Mutating a minibinder against an EVE domain protein

The target is an EVE domain-containing protein from Micromonosporaceae.

Target sequence: MTSFILTWDGSDTGYFRTNYENDIAATAAGRRVRGRWSFGSRRSGTAAGDRVYLLRQNNRRGIIASGTLADGTIFPAPHWAGDPLKVTYYADILWDRVLPVADRLPFEELLTGAPGHNWRHIFASGQRLRPPADDQLADLWAFHTGEPGKSEGHD

Starting binder sequence: HHFYHYFIKFVFQNLSNGDINDLIIRLIQIGDPESVDLAREILRNMSPEMRELQLESIRDVLEDGDPNYPEILEVLRRYSPELHDLITQ

Computed backbone of the complex, before any changes:
């Protein structure tokens, strides 16, 4: 299993508000919700079931969602703004937890608890979260959400 | 090249670091000589610290996440050995 960091620029248009509120409620109730998110310029290296985390950037920074790749296919689509010099790649995601911004895993906790990744310099969606940071974040997130972590197993 | 100076200035004045990262990757993926030259020149105009941060992200996308990476390396070796060396470092 490979883990990836997806980014939301923190804008009101980056995660459409009605969908966001519905996704929070659905995943809090234990349902998985299908969405779609940019992987930036990444074209491959993904598989069904790979882990994703959504990092809110710029303001109130932190991890606000977790999920898995639905089928692992990355597909190109026009940049929503129509930039002819930019091609953006997307994947279908099954979100298993979406948090209100106020309940995010704060950015400062990423710096201390998952120091294996360069959180201060994430330029684009779709960066691979490499060992040991993948396990570090999985444990932080499991503790934060009350879910079993990647390193959690039977005692 | 003086044309590159004006374009590079526009890039750094108007694009975020993430947009710049995406632009460099796309130029490398296009792979014609002019695009490769422009990608190299954008990187040359960064501080050494920012350049290495950008290259880390670029390597992640190209080496790990682009199925055409061997062809990309051949294109870079042909048109910009300097950029080839930066990517494969």
């Amino acid at each position: 299993m490979t883990s990836f960091i997806l980014t939301w620029d923190g804008s009101d248009t980056g995660y459409f508000r009605t969908n966001y509120e519905n996704d929070i409620a659905a995943t809090a109730a234990g349902r998985r919700v299908r969405g779609r998110w940019s992987f930036g310029s990444r074209r491959s290296g993904t598989a069904a079931g790979d882990r994703v985390y959504l990092l809110r950037q710029n303001n109130r920074r932190g991890i606000i969602a977790s999920g898995t790749l639905a089928d692992g296919t990355i597909f190109p689509a026009p940049h929503w703004a129509g930039d002819p010099l930019k091609v953006t790649y997307y994947a279908d995601i099954l979100w298993d937890r979406v948090l209100p911004v106020a309940d995010r895993l704060p950015f400062e906790e990423l710096l201390t608890g998952a120091p294996g990744h360069n959180w201060r310099h994430i330029f684009a969606s779709g960066q691979r979260l490499r060992p040991p940071a993948d396990d570090q974040l999985a444990d932080l997130w499991a503790f934060h959400t009350g879910e079993p972590g990647k390193s959690e197993g039977h005692d | 090249h003086h044309f590159y100076h004006y374009f590079i200035k526009f890039v750094f004045q108007n694009l975020s670091n993430g947009d710049i990262n995406d632009l460099i990757i796309r130029l490398i993926q296009i792979g014609d000589p002019e695009s490769v030259d422009l990608a190299r020149e954008i990187l040359r105009n960064m501080s050494p610290e920012m350049r290495e941060l950008q290259l880390e992200s670029i390597r992640d996308v190209l080496e790990d996440g682009d199925p055409n990476y061997p062809e990309i390396l051949e294109v870079l070796r042909r048109y910009s050995p300097e950029l080839h060396d930066l990517i494969t470092q």

Every structure and every effect on binding described here comes from computation, with nothing measured by experiment.

In the starting binder, the first parent, Ile25 rests against target Ser41 and Asp66 forms a salt bridge with target Arg43. Does mutating isoleucine 25 to threonine and aspartate 66 to tyrosine make the association less stable?

Prediction: Yes, it becomes less stable, and the parent stays. No reliable bound arrangement emerges, so the new contacts are unknown. Losing either the packing or the charge pair could be responsible.

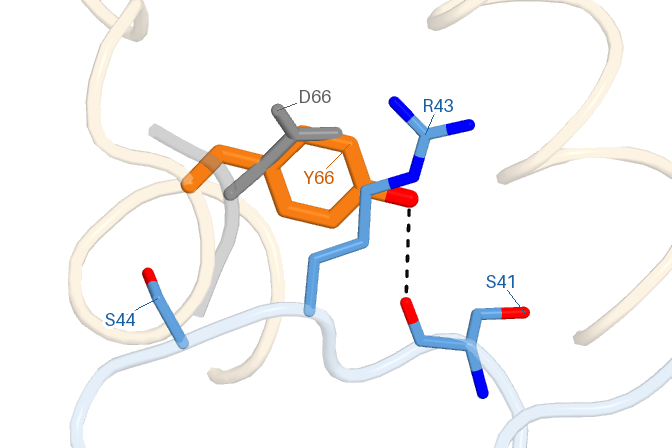
Aspartate 66 to tyrosine, with the old side chain gray, the new one orange, and target Ser41, Arg43 and Ser44 blue. In every panel, a dashed line is a polar contact in that particular model; the discussion ignores those that don't recur across predictions.

Binder Gln29 grazes target Ser41 and Arg43, while Asp60 makes salt bridges with target Arg42 and Arg130 and a hydrogen bond to the Arg128 backbone. Is changing glutamine 29 to aspartate and aspartate 60 to lysine bad news for binding?

Prediction: Yes, very bad news, and both mutations are dropped. The binder cannot be placed with confidence. A positive lysine among arginines is a plausible cause, though Asp29 may contribute.

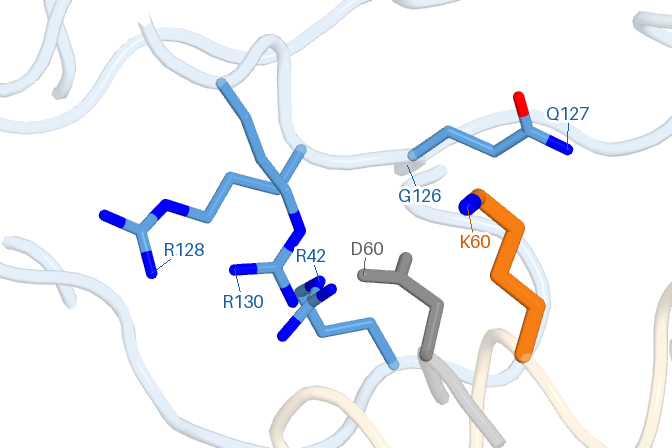
Aspartate 60 to lysine, with target Arg42, Arg128 and Arg130.

Binder Asn17 lies against target Phe123, and Asp60 pairs with target Arg42 and Arg130. Does changing asparagine 17 to glutamate and aspartate 60 to asparagine improve binding?

Prediction: Yes, binding goes up greatly, and this design becomes the parent. Glu17 still meets Phe123. Asn60 gives up the salt bridges but hydrogen-bonds to target Arg42 through both backbone and side chain, fits against Gln127 and Arg128, and keeps the bond to the Arg128 backbone. An amide, which both donates and accepts hydrogen bonds, may suit this site, but neither mutation is tested alone.

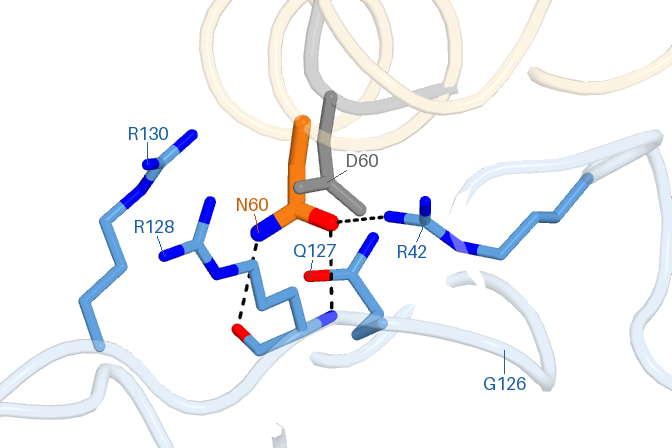
Aspartate 60 to asparagine, with target Arg42, Gln127 and Arg128.

Binder Arg26 leans on target Val87 and hydrogen-bonds to its backbone, and Asn68 brushes target Arg43. With arginine 26 to serine and asparagine 68 to glutamine, does binding drop?

Prediction: Yes, it drops, so the parent is kept. Neither new residue holds a lasting contact. Serine is probably too short to reach Val87.

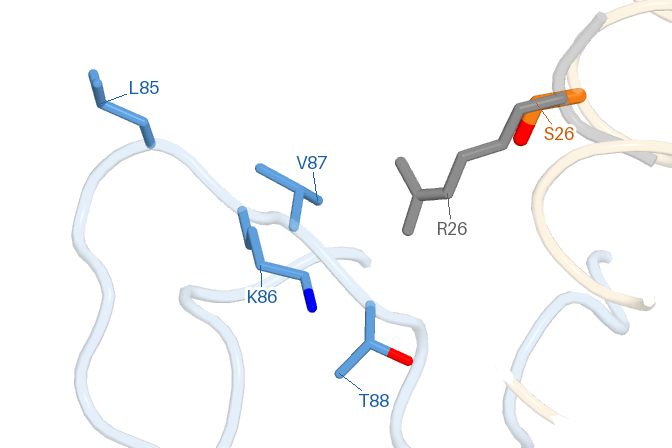
Arginine 26 to serine, with target Leu85, Lys86 and Val87.

Binder Gly18, in helix 2, hardly reaches target Phe123, and Asp66, in a loop, pairs with target Arg43. Do glycine 18 to glutamine and aspartate 66 to glutamine destabilize the association?

Prediction: No, it becomes more stable, and both mutations carry forward. Gln18 settles against Phe123. Gln66 lies along target Arg43, hydrogen-bonds to the Ser41 backbone, and bonds to Ser44 through its own backbone. Nearby, binder Glu63 gains a salt bridge with target Arg130, and the binder's Asp64 backbone bonds to target Arg42. Added packing, a better seated loop, or both may explain the gain.

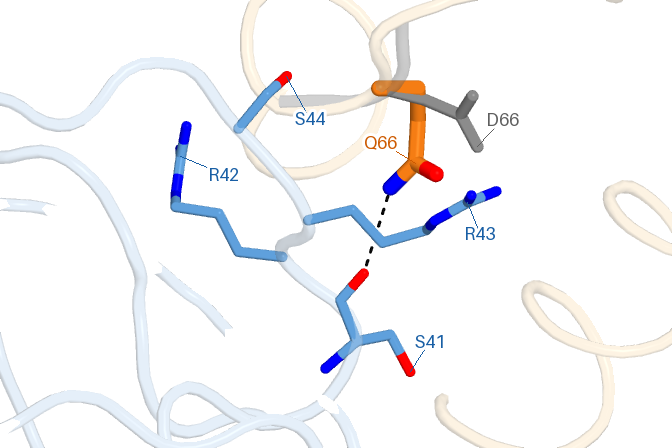
Aspartate 66 to glutamine, with target Ser41 through Ser44.

Binder Asp19 forms a salt bridge with target Lys86, while Arg26 now only skims target Leu85 and Val87. Are aspartate 19 to proline and arginine 26 to lysine bad news for binding?

Prediction: Yes, they are bad news, and the parent stands. Pro19 has no stable partner, and Lys26 just grazes target Ser41 and Val87. The lost salt bridge may matter, and proline may also disturb helix 2.

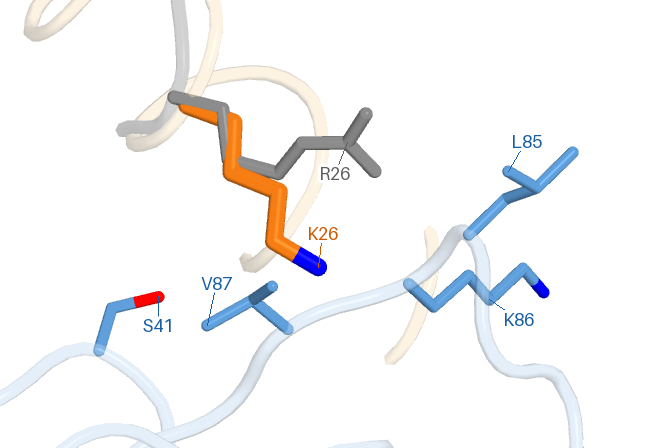
Arginine 26 to lysine, with target Ser41, Leu85 and Val87.

Binder Gln29 lightly touches target Ser41 and Arg43, and Gln66 engages those two and Ser44. Do glutamine 29 to leucine and glutamine 66 to leucine make the binder bind better?

Prediction: No, it binds worse, and neither is kept. Leu29 only brushes Arg43. Leu66 retains the Arg43 and Ser44 contacts but loses the Ser41 hydrogen bond, and binder Pro67 slips off Arg43. This suggests that glutamine's polar tip helps position the loop.

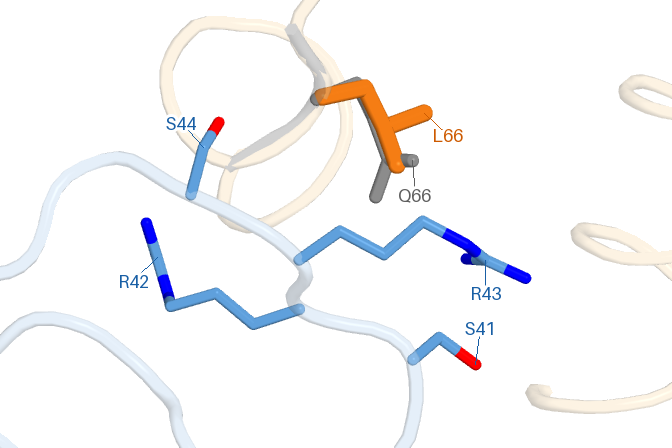
Glutamine 66 to leucine, with target Ser41 through Ser44.

Binder Gln18 rests on target Phe123, and Asn60 sits among target Arg42, Gln127 and Arg128. With glutamine 18 to tryptophan and asparagine 60 to tyrosine, does binding fall?

Prediction: Yes, it falls steeply, leaving the parent in place. The modelled complex is too uncertain to show contacts. Bulky rings may crowd the interface, and tyrosine is unlikely to reproduce asparagine's hydrogen bonds.

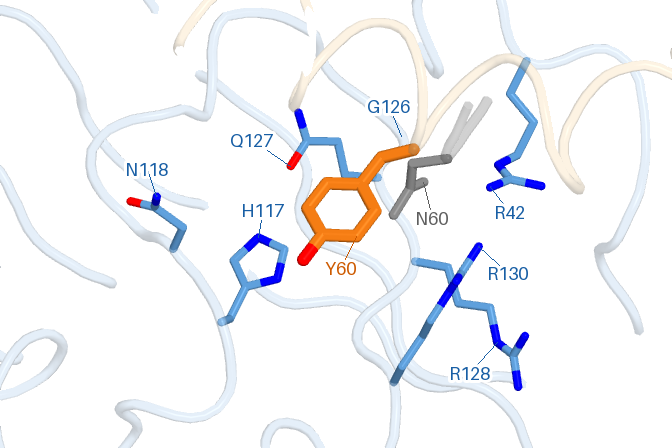
Asparagine 60 to tyrosine, with target Arg42, Gln127 and Arg128.

Binder Asp22 and Glu56 make glancing contact with target Ser41 and Asn118, respectively. Do aspartate 22 to asparagine and glutamate 56 to lysine make the association less stable?

Prediction: Yes, stability decreases, and the parent remains. Asn22 gains a hydrogen bond to Ser41, while Lys56 finds no steady partner. These contacts do not explain the loss, though added positive charge may be unwelcome near an arginine-rich surface.

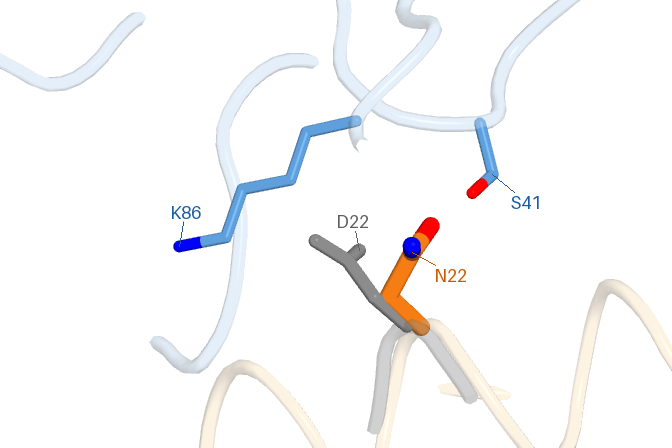
Aspartate 22 to asparagine, with target Ser41 and Lys86.

Binder Asn60 hydrogen-bonds to target Arg42 and Arg128, and binder Asp64 forms salt bridges with both. Would asparagine 60 to tyrosine and aspartate 64 to glutamine be bad news for binding?

Prediction: Yes, very bad news, and the design is set aside without a dependable bound structure. Both designs containing Tyr60 fare poorly, which casts suspicion on it, but removing Asp64's charge could also be costly.

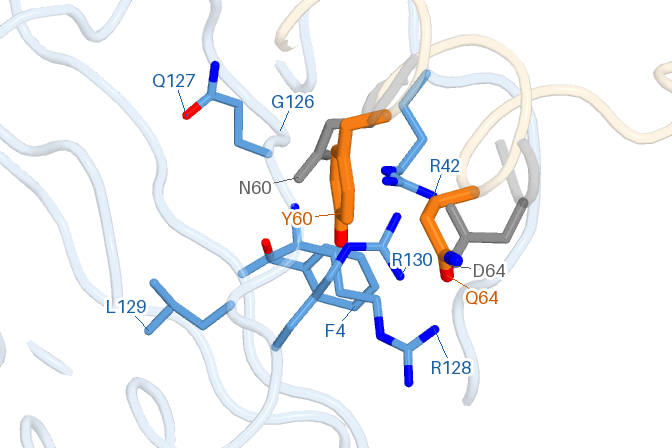
Asparagine 60 to tyrosine and aspartate 64 to glutamine, overlaid on the parent's pose, with target Arg42, Arg128 and Arg130.

Binder Asp22, in helix 2, only brushes target Ser41. Does aspartate 22 to alanine improve binding?

Prediction: Yes, binding goes up, and this design is the new parent. Ala22 touches Ser41 just as lightly, so contacts do not account for the gain. A small residue that favors helices may simply sit more comfortably here.

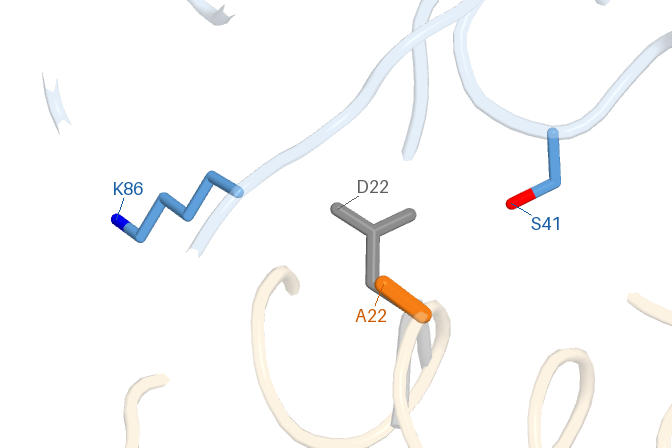
Aspartate 22 to alanine, with target Ser41 and Lys86.

Binder Gln18 meets target Phe123, while Asn60 bonds to target Arg42 and the Arg128 backbone. Consider glutamine 18 to tyrosine with asparagine 60 to serine: does binding drop?

Prediction: Yes, it drops, and the parent is retained. Tyr18 spreads over target Thr7, Ile122, Phe123 and Ala124, hydrogen-bonding to target Gln57 and the Ile122 backbone. Ser60, however, scarcely reaches Arg42, Gln127 and Arg128. Losing the Asn60 network probably outweighs whatever the tyrosine adds.

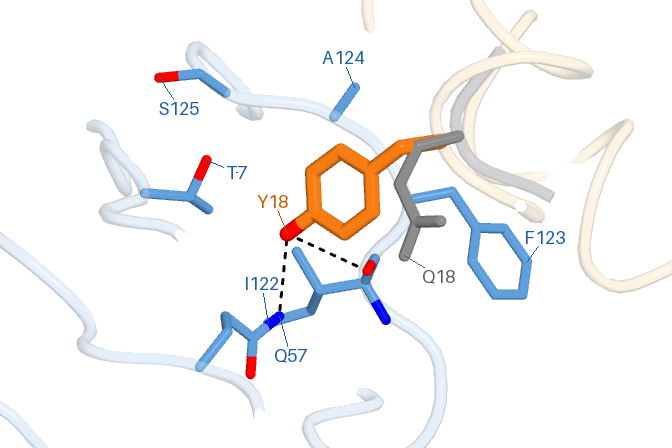
Glutamine 18 to tyrosine, with target Thr7, Gln57, Ile122 and Phe123.

Binder Glu63 forms a salt bridge with target Arg130, as Asp64 does with target Arg42 and Arg128. Do glutamate 63 to glutamine and aspartate 64 to asparagine destabilize the association?

Prediction: Yes, it becomes far less stable, and neither mutation is adopted. The binder's placement is uncertain. Because these swaps roughly preserve shape, negative charge at one or both positions seems important.

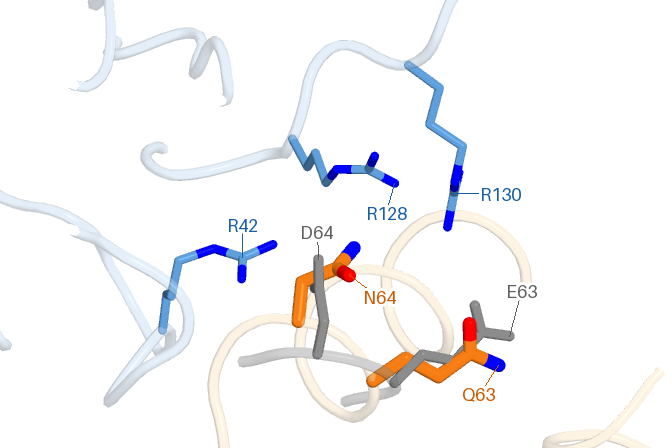
Glutamate 63 to glutamine and aspartate 64 to asparagine, overlaid on the parent's pose, with target Arg42, Arg128 and Arg130.

Binder Ala22 grazes target Ser41, and binder Ile25 presses against it. Are alanine 22 to leucine and isoleucine 25 to tyrosine bad news for binding?

Prediction: Yes, the loss is large, and the parent stays. No trustworthy complex is found. There may be too little room beside Ser41 for one or both larger side chains.

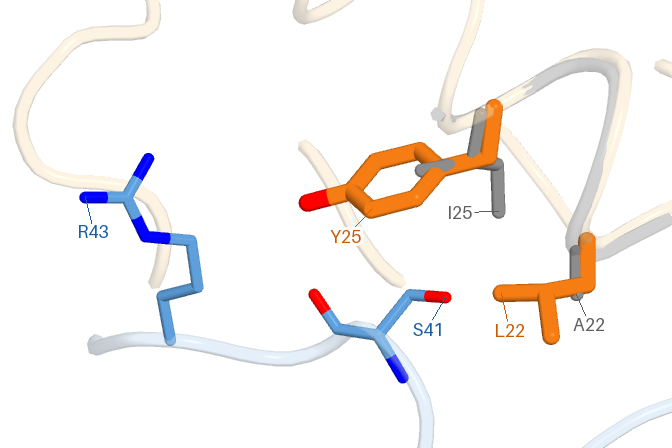
Alanine 22 to leucine and isoleucine 25 to tyrosine, overlaid on the parent's pose, with target Ser41 and Arg43.

Binder Glu56 skims target Asn118, and Gln66 contacts target Ser41, Arg43 and Ser44. Do glutamate 56 to aspartate and glutamine 66 to arginine make the binder bind better?

Prediction: No, it binds far worse, and both are discarded. Neither new residue keeps a steady contact. The binder also loses the Asp64 backbone bond to target Arg42 and the Pro67 contact with target Arg43. Repulsion between Arg66 and those arginines may dislodge the loop, although Asp56 could share responsibility.

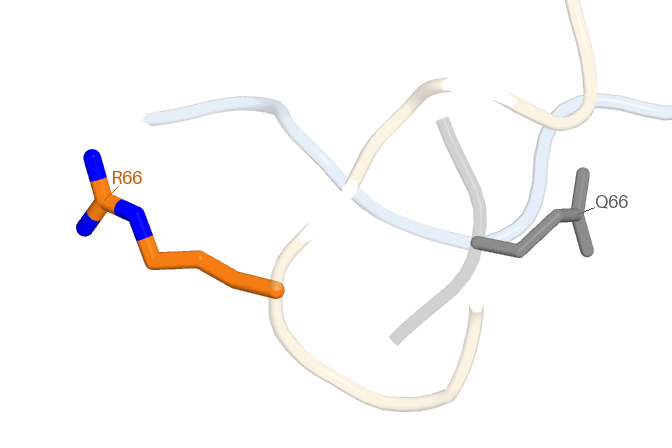
Glutamine 66 to arginine, with the parent overlaid on the new pose.

The best design overall combines asparagine 17 to glutamate, glycine 18 to glutamine, aspartate 22 to alanine, aspartate 60 to asparagine and aspartate 66 to glutamine. It is predicted to bind far better than the start, with a confidently modelled interface.

Final binder sequence: HHFYHYFIKFVFQNLSEQDINALIIRLIQIGDPESVDLAREILRNMSPEMRELQLESIRNVLEDGQPNYPEILEVLRRYSPELHDLITQ

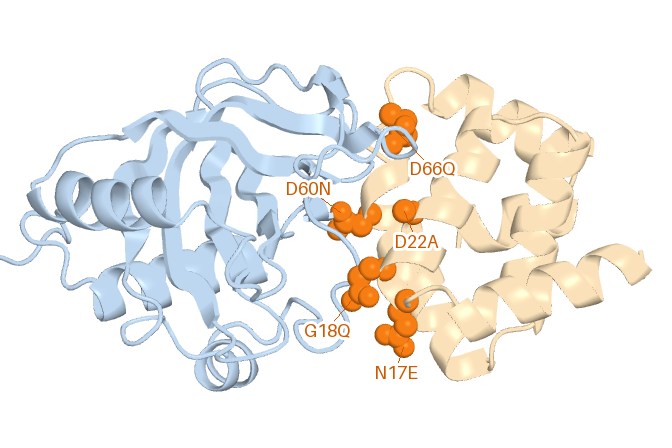
The whole final complex, with the target pale blue, the binder pale orange, and side chains that differ from the start as orange spheres.

What does this target want from a binder? Around target Arg42, Arg128 and Arg130, the predictions favor a compact amide at binder position 60 and acids at 63 and 64, with binder Ser57 hydrogen-bonding to target Gln127. Along the target loop from Ser41 to Ser44, they favor glutamine at 66, supported by the binder's Gly65 backbone and packing from its Ile25, Val61 and Pro67. Target Phe123 is surrounded by binder Glu17, Gln18, Asn21, Met50, Leu53 and Gln54, a mix of polar and nonpolar side chains.

A small alanine is preferred at binder position 22, the only mutation tested alone. With less certainty about individual causes, the predictions argue against lysine, tyrosine or serine at 60, arginine, leucine or tyrosine at 66, neutralizing 63 and 64 together, enlarging 22 and 25 together, and giving up binder Asp19 or Arg26.